Point mutations in a minibinder against a cyanobacterial PIN domain protein

The target was a PIN domain-containing protein from Cyanobacteriota, possibly one domain of a longer chain. Its site was a largely helical hydrophobic patch, bordered by charged side chains and polar loops.

Target sequence: MTTVPELIFLDTNVYLIGAVDLNSYEGQILQWLGWETQGNDGIEVVISDELIDQISRVAKRLKNKDWAGEIIGRIWQKLNICYVQIDDFAQAEMESAGVIPREDIGVYLTAKAGHSQCFVSANHKLIRILAEETGEFECLTPFEFVSKYLVS

Starting minibinder, 76 residues: SSPEERRAFDREADIAIVRIITLIFDNGVGPEQVKAMLAKLRELLPRAEALGFTDKAAIMRELIAELEEIQREQAQ

Folding the sequences together gives this model.
């Protein structure tokens, strides 16, 4: 029997792809967590202001400010949140190190600050980088997460 | 076009747009991914225009321009 991780990080793409397509692997993860109905009370998602800002910017570009507010409101209201803050010095240090792509540093540091067990992203290159260079998380695509933890 | 056809296109376009937006700013979007994204947007854009999805068409045009720039950079 595979034990489900209790503290997970979901990248921006999981929230937005899942919100747009509830039948996607991203959408299945959100539904399992309680996106529309009662979800699994024992599972928390790690959130920071940096992640919320990124979700907001992309959601506004996709549709509009009202839809972005709806998505963010649903994250706060429906999911079990582990809220973290990112250290400004950690941000600057990672930028100078050059291991993690600059645009991904905020989401990486969010997951790290929350002590996430699992990092889930549709960004296959980021998943590979994090698995190879950090070793801090079980790094999975949405398909891999669903296949490992939700289907069996 | 029927309301069902419009809703189906709306979903198809949103799925494509969100996947492309969320991934084009990542390091290592490869040439094959860029080619596939361009092919998808070029197929969707005239359909969006024909159905009157003006805001989606505008987003698609912006994304095509961004991906074409990425493609040019990758060719160097």

Binder helix 1 lay across target Leu16, Ile17, Val20 and Leu62 and made salt bridges to target Glu26 and Lys63, while helix 3 reached target Arg61. Binding was never measured; all structures and outcomes here were computed predictions. Each mutation was made in the binder, on the best design so far, and judged against that design. Only improvements were carried forward.

(1) Thr22, which lay against target Asn13 from helix 1, was changed to Asn. Predicted affinity was lower. The binder shifted, Asn22 met target Val58 instead, and the salt bridge from binder Asp14 to target Lys63 was lost. The branched, partly nonpolar threonine probably seated the helix better.

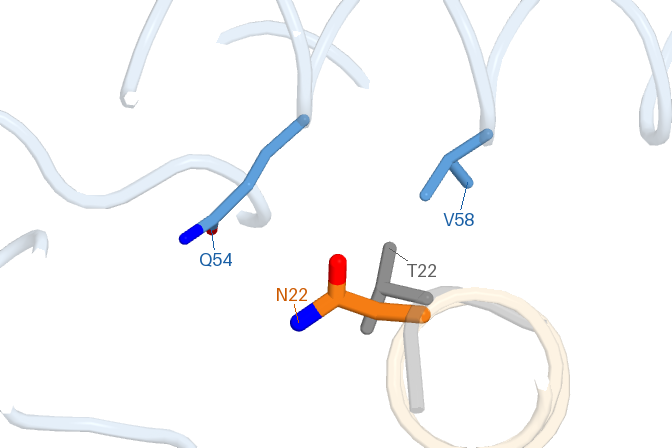
Thr22 (gray) to Asn (orange) with target Gln54 and Val58 (blue), the old binder superposed on the new pose. The close-ups each come from a single predicted structure, whose polar contacts are dashed; the text follows the consensus of the predictions, so the two can differ.

(2) Glu62 to Trp replaced a helix 3 residue that only grazed target Arg61. The modelled interaction became much weaker, and the binder could no longer be placed reliably. Losing a negative charge near the arginine may have been compounded by the bulk of the indole.

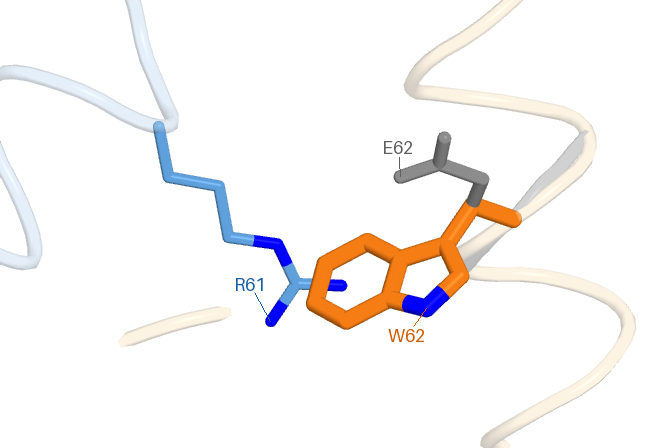
Glu62 to Trp with target Arg61, the variant superposed on the earlier pose.

(3) The same Glu62, at the fringe of target Arg61, was mutated to Met. This lowered predicted affinity. Met62 found no stable partner, and binder Ile17 and Ile21 lost their respective contacts with target Leu62 and Arg61. A flexible but neutral chain apparently could not stand in for the carboxylate.

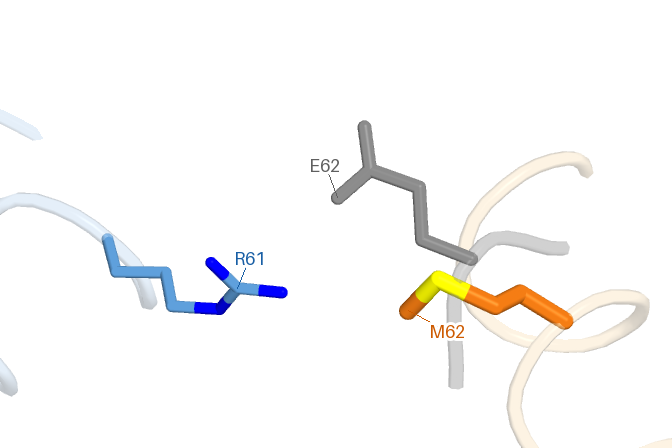
Glu62 to Met, shown with target Arg61.

(4) Ile15 to Arg altered a helix 1 side chain resting on target Asp21. Predicted affinity was far lower, and no dependable binding mode emerged. Although arginine could in principle pair with the aspartate, a compact nonpolar residue seemed better suited to this edge of the hydrophobic patch.

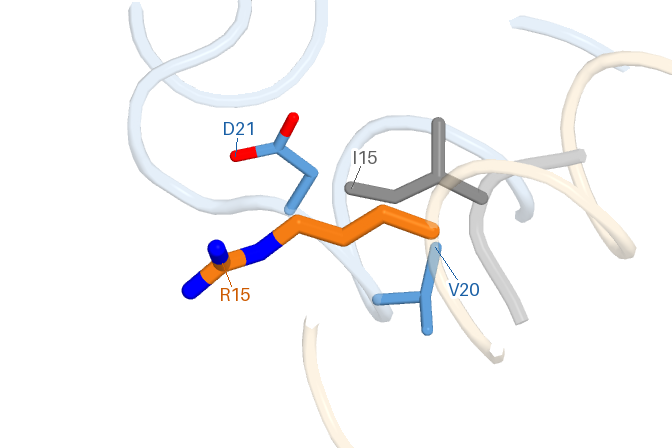
Ile15 to Arg, shown with target Val20 and Asp21.

(5) Val18, on helix 1 among target Leu16, Ile17, Val20 and Leu62, was changed to Met. The modelled interaction weakened. Met18 touched the same residues, so the contacts did not explain the loss; a short, rigid side chain may simply have fitted better.

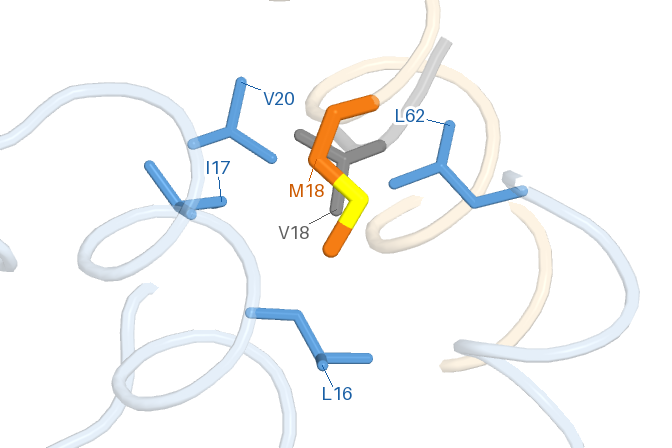
Val18 to Met amid target Leu16, Ile17, Val20 and Leu62.

(6) Asp26 to Met replaced a helix 1 acid that lay against target Asn123 and near the like charge of target Asp104. The result was lower predicted affinity. Met26 kept the Asn123 contact without the charge repulsion, which suggested that the polar character of aspartate mattered more here than its electrostatic cost.

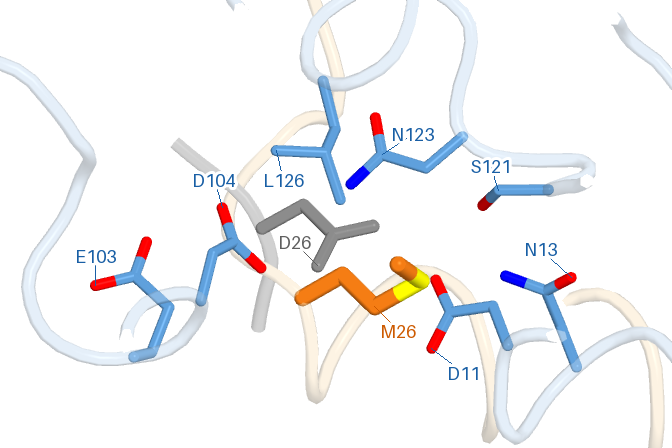
Asp26 to Met with target residues including Asp11, Asn13, Asp104 and Asn123.

(7) Glu62, in marginal contact with target Arg61, was mutated to Tyr. A much weaker modelled interaction followed, with no well-defined placement of the binder. As with tryptophan, an aromatic ring in place of the acid cost more than methionine had, consistent with penalties for both lost charge and added bulk.

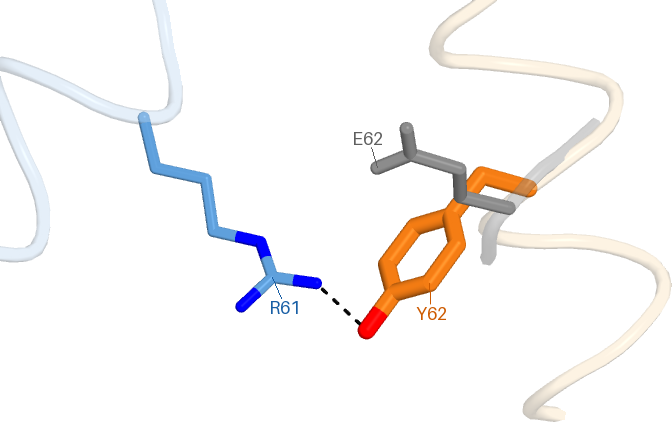
Glu62 to Tyr, shown with target Arg61.

(8) Gly28 to Asp added a side chain in the loop after helix 1, where the glycine had just brushed target Lys125. Predicted affinity was higher, and the mutation was kept. Asp28 settled against that lysine, although binder Leu23 lost contact with target Asn123. Complementary charge probably helped, though no salt bridge was seen.

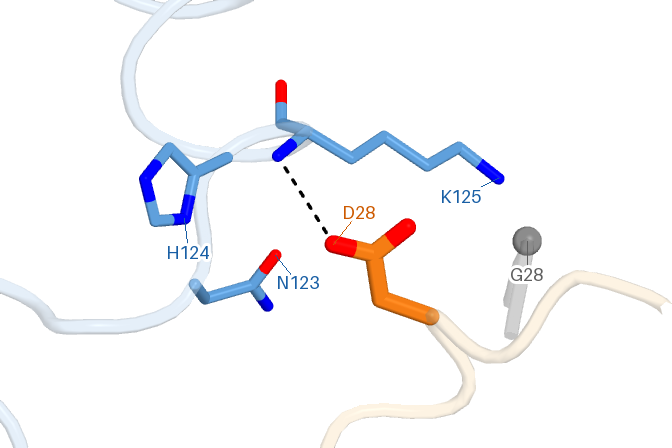
Gly28 to Asp with target Asn123, His124 and Lys125, the old binder superposed on the new pose.

(9) In the design now carrying Asp28, Glu66 to Arg changed a helix 3 residue that formed a salt bridge with target Arg61. The modelled interaction weakened sharply, leaving no trustworthy complex. The likely cause was the replacement of an attractive pair by two neighbouring positive charges.

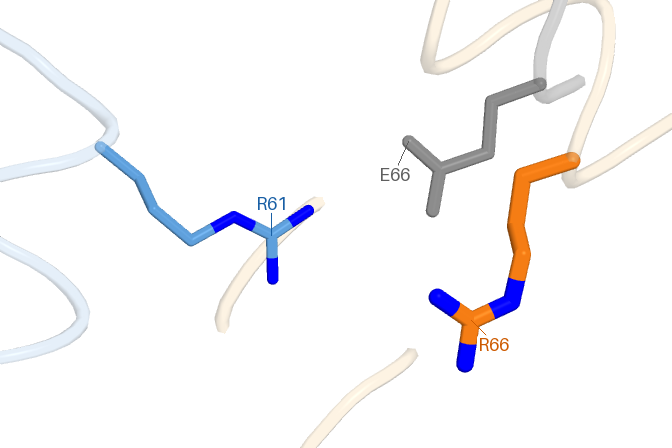
Glu66 to Arg, shown with target Arg61.

(10) Val18 was changed to Arg at its seat among target Leu16, Ile17, Val20 and Leu62. Predicted affinity was much lower, and the binder's position became uncertain. This nonpolar patch presumably offered neither room for the long side chain nor compensation for burying its charge.

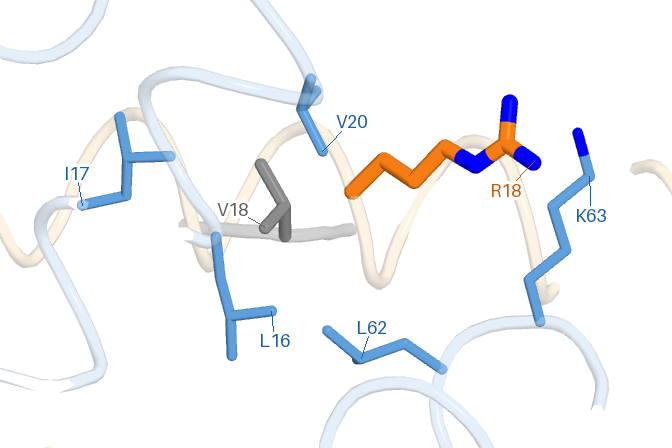
Val18 to Arg with target Leu16, Ile17, Val20, Leu62 and Lys63.

(11) Glu66, the salt-bridge partner of target Arg61, was mutated to His. This made the modelled interaction far weaker, with no reliable pose. Because histidine is mostly neutral, losing the acid appeared to be enough to unsettle the interface, even without charge reversal.

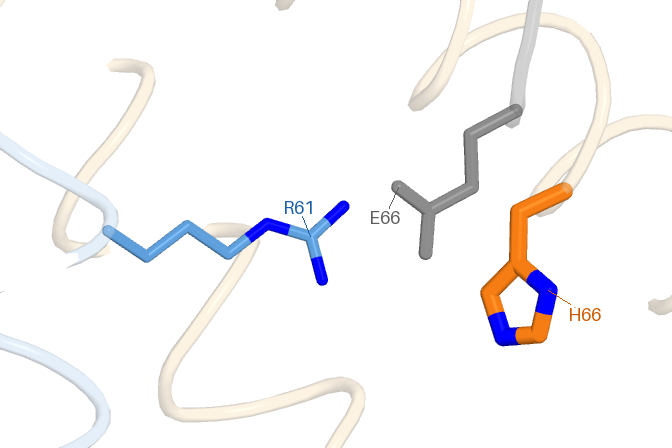
Glu66 to His, shown with target Arg61.

(12) Asp14 to Ser shortened the helix 1 residue that formed a salt bridge with target Lys63. Predicted affinity came out far lower. Ser14 lay against target Val20 and Leu62 instead, and binder Asp26 stopped packing against target Asn123. New contacts elsewhere along helix 1 apparently could not make up for the missing ion pair.

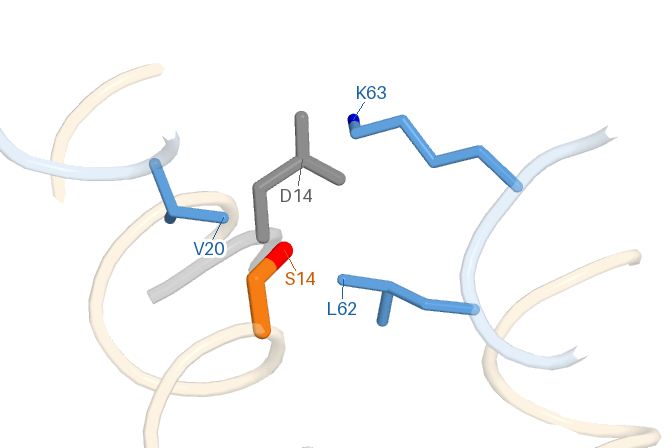
Asp14 to Ser with target Val20, Leu62 and Lys63.

(13) Ile21, which leaned on target Arg61 and Leu62 from helix 1, was changed to Gly. The modelled interaction became much stronger, and this variant became the best design so far. Gly21 itself hardly reached target Leu62, but its neighbours rearranged: binder Asp14 packed against target Lys63, binder Ile15 reached target Val20, and binder Val18 exchanged target Leu62 for Trp67. Binder Lys56 also no longer sat near the like charge of target Lys63. Glycine usually destabilises a helix, so the gain plausibly came from removing bulk that had hindered a closer fit.

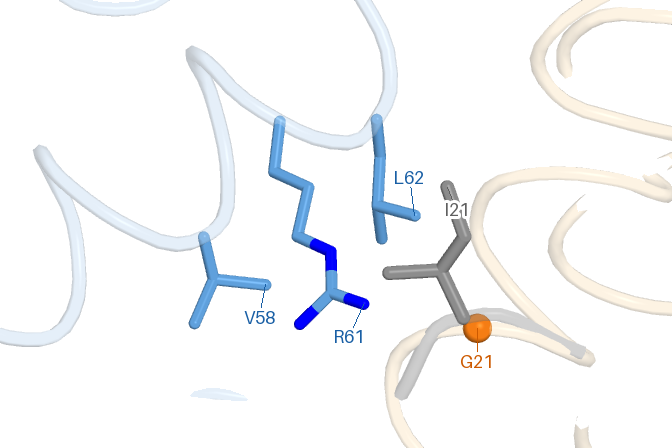
Ile21 to Gly with target Val58, Arg61 and Leu62.

(14) With Gly21 and Asp28 in place, Asp10 to Glu lengthened a helix 1 residue that had no persistent target contact. Predicted affinity was essentially unchanged, and aspartate was retained. Glu10 likewise found no partner, as might be expected of a conservative change outside the interface.

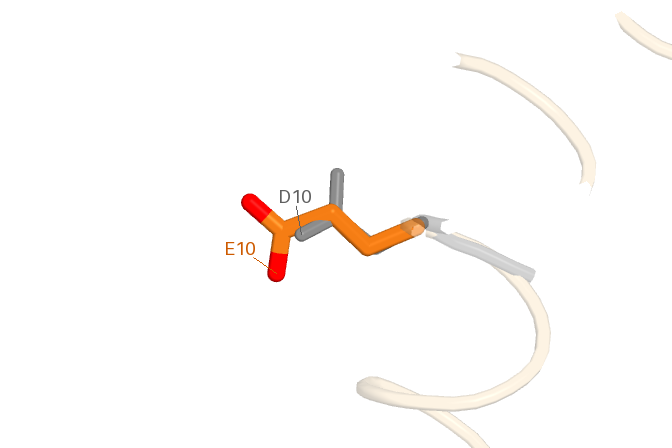
Asp10 to Glu, with no target residue near enough to draw.

(15) Asp26 was mutated to Val. By now the aspartate lay near the like charge of target Asp11, hydrogen-bonded to target Asn13, and met target Asn123 through both packing and a backbone hydrogen bond. The modelled interaction got weaker. Val26 kept only the packing, and binder Asp28 lost its hydrogen bond to the backbone of target Lys125. Like methionine, valine seemed a poor match for these polar surroundings.

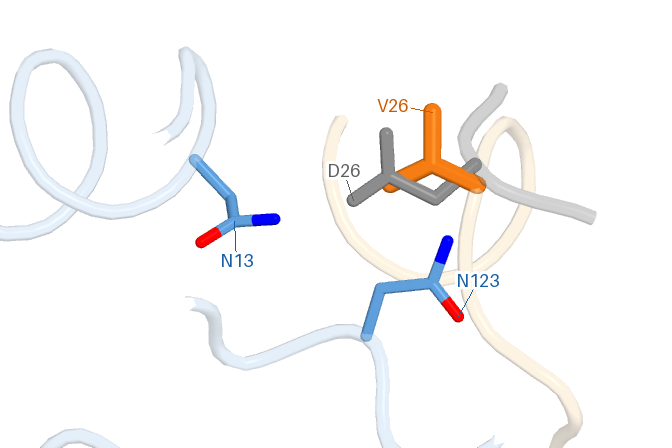
Asp26 to Val, shown with target Asn13 and Asn123.

(16) Leu23 to Ala trimmed a helix 1 side chain that rested on target Ala122. Predicted affinity was higher, and the mutation was carried forward. Ala23 made no lasting contact, and binder Asp28 lost its packing and hydrogen bond with target Lys125. These losses did not explain the gain, though the smaller residue may have eased the fit beside the target loop.

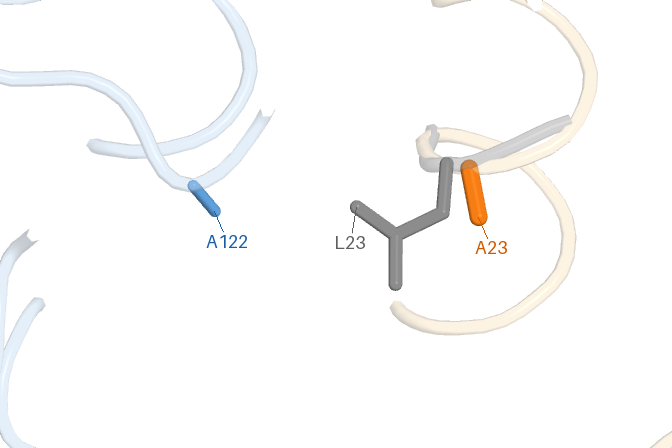
Leu23 to Ala, shown with target Ala122.

(17) Ile59, on helix 3 in glancing contact with target Arg61, Leu62 and Lys63, was changed to Leu. The modelled interaction stayed about the same, so isoleucine remained. Leu59 packed against target Leu62, but exchanging two similar hydrophobic side chains apparently added little.

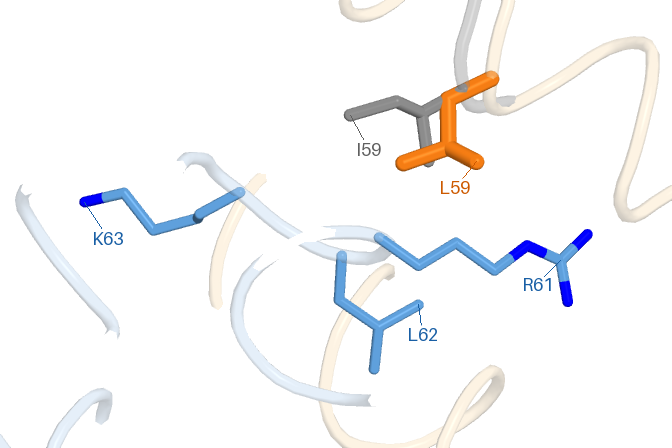
Ile59 to Leu with target Arg61, Leu62 and Lys63.

The best design overall came from trial 16 and combined Ile21 to Gly, Leu23 to Ala and Gly28 to Asp. Its predicted affinity was far higher than that of the starting design, and its interface was modelled with confidence.

Final sequence: SSPEERRAFDREADIAIVRIGTAIFDNDVGPEQVKAMLAKLRELLPRAEALGFTDKAAIMRELIAELEEIQREQAQ

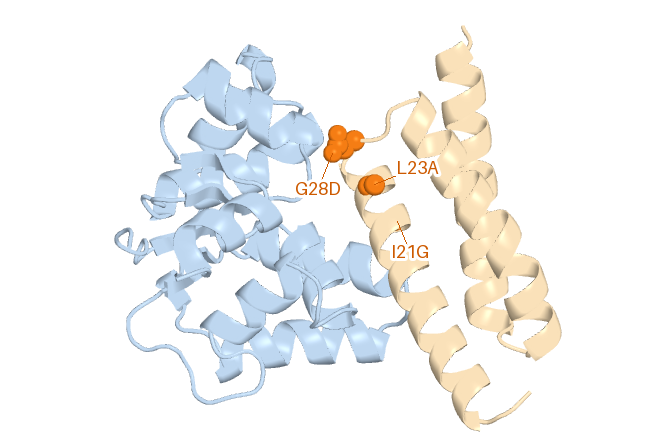
The final complex, with the target pale blue, the binder pale orange and the side chains that differ from the start as orange spheres.

The predictions favored a helix with compact nonpolar residues at its centre: binder Val18 against target Leu16, Ile17, Val20 and Trp67, flanked by binder Ile15 and Thr22. Binder Ile17 and Phe25 added packing around target Leu62, and binder Arg19 paired with target Glu26, though none of these was varied. Acids were favored at the rim, where binder Asp14 paired with target Lys63, and binder Glu62 and Glu66 with target Arg61. Binder Asp26 hydrogen-bonded to target Asn13 and Asn123, and binder Asp28 to the backbone of target His124. Small residues were preferred at binder positions 21 and 23, even at the expense of direct contact. The predictions disfavored replacing the binder's acids at 14, 26, 62 or 66, and were also strongly against aromatic rings at 62 and arginine at 15 or 18. Methionine at 18 and asparagine at 22 carried smaller predicted penalties.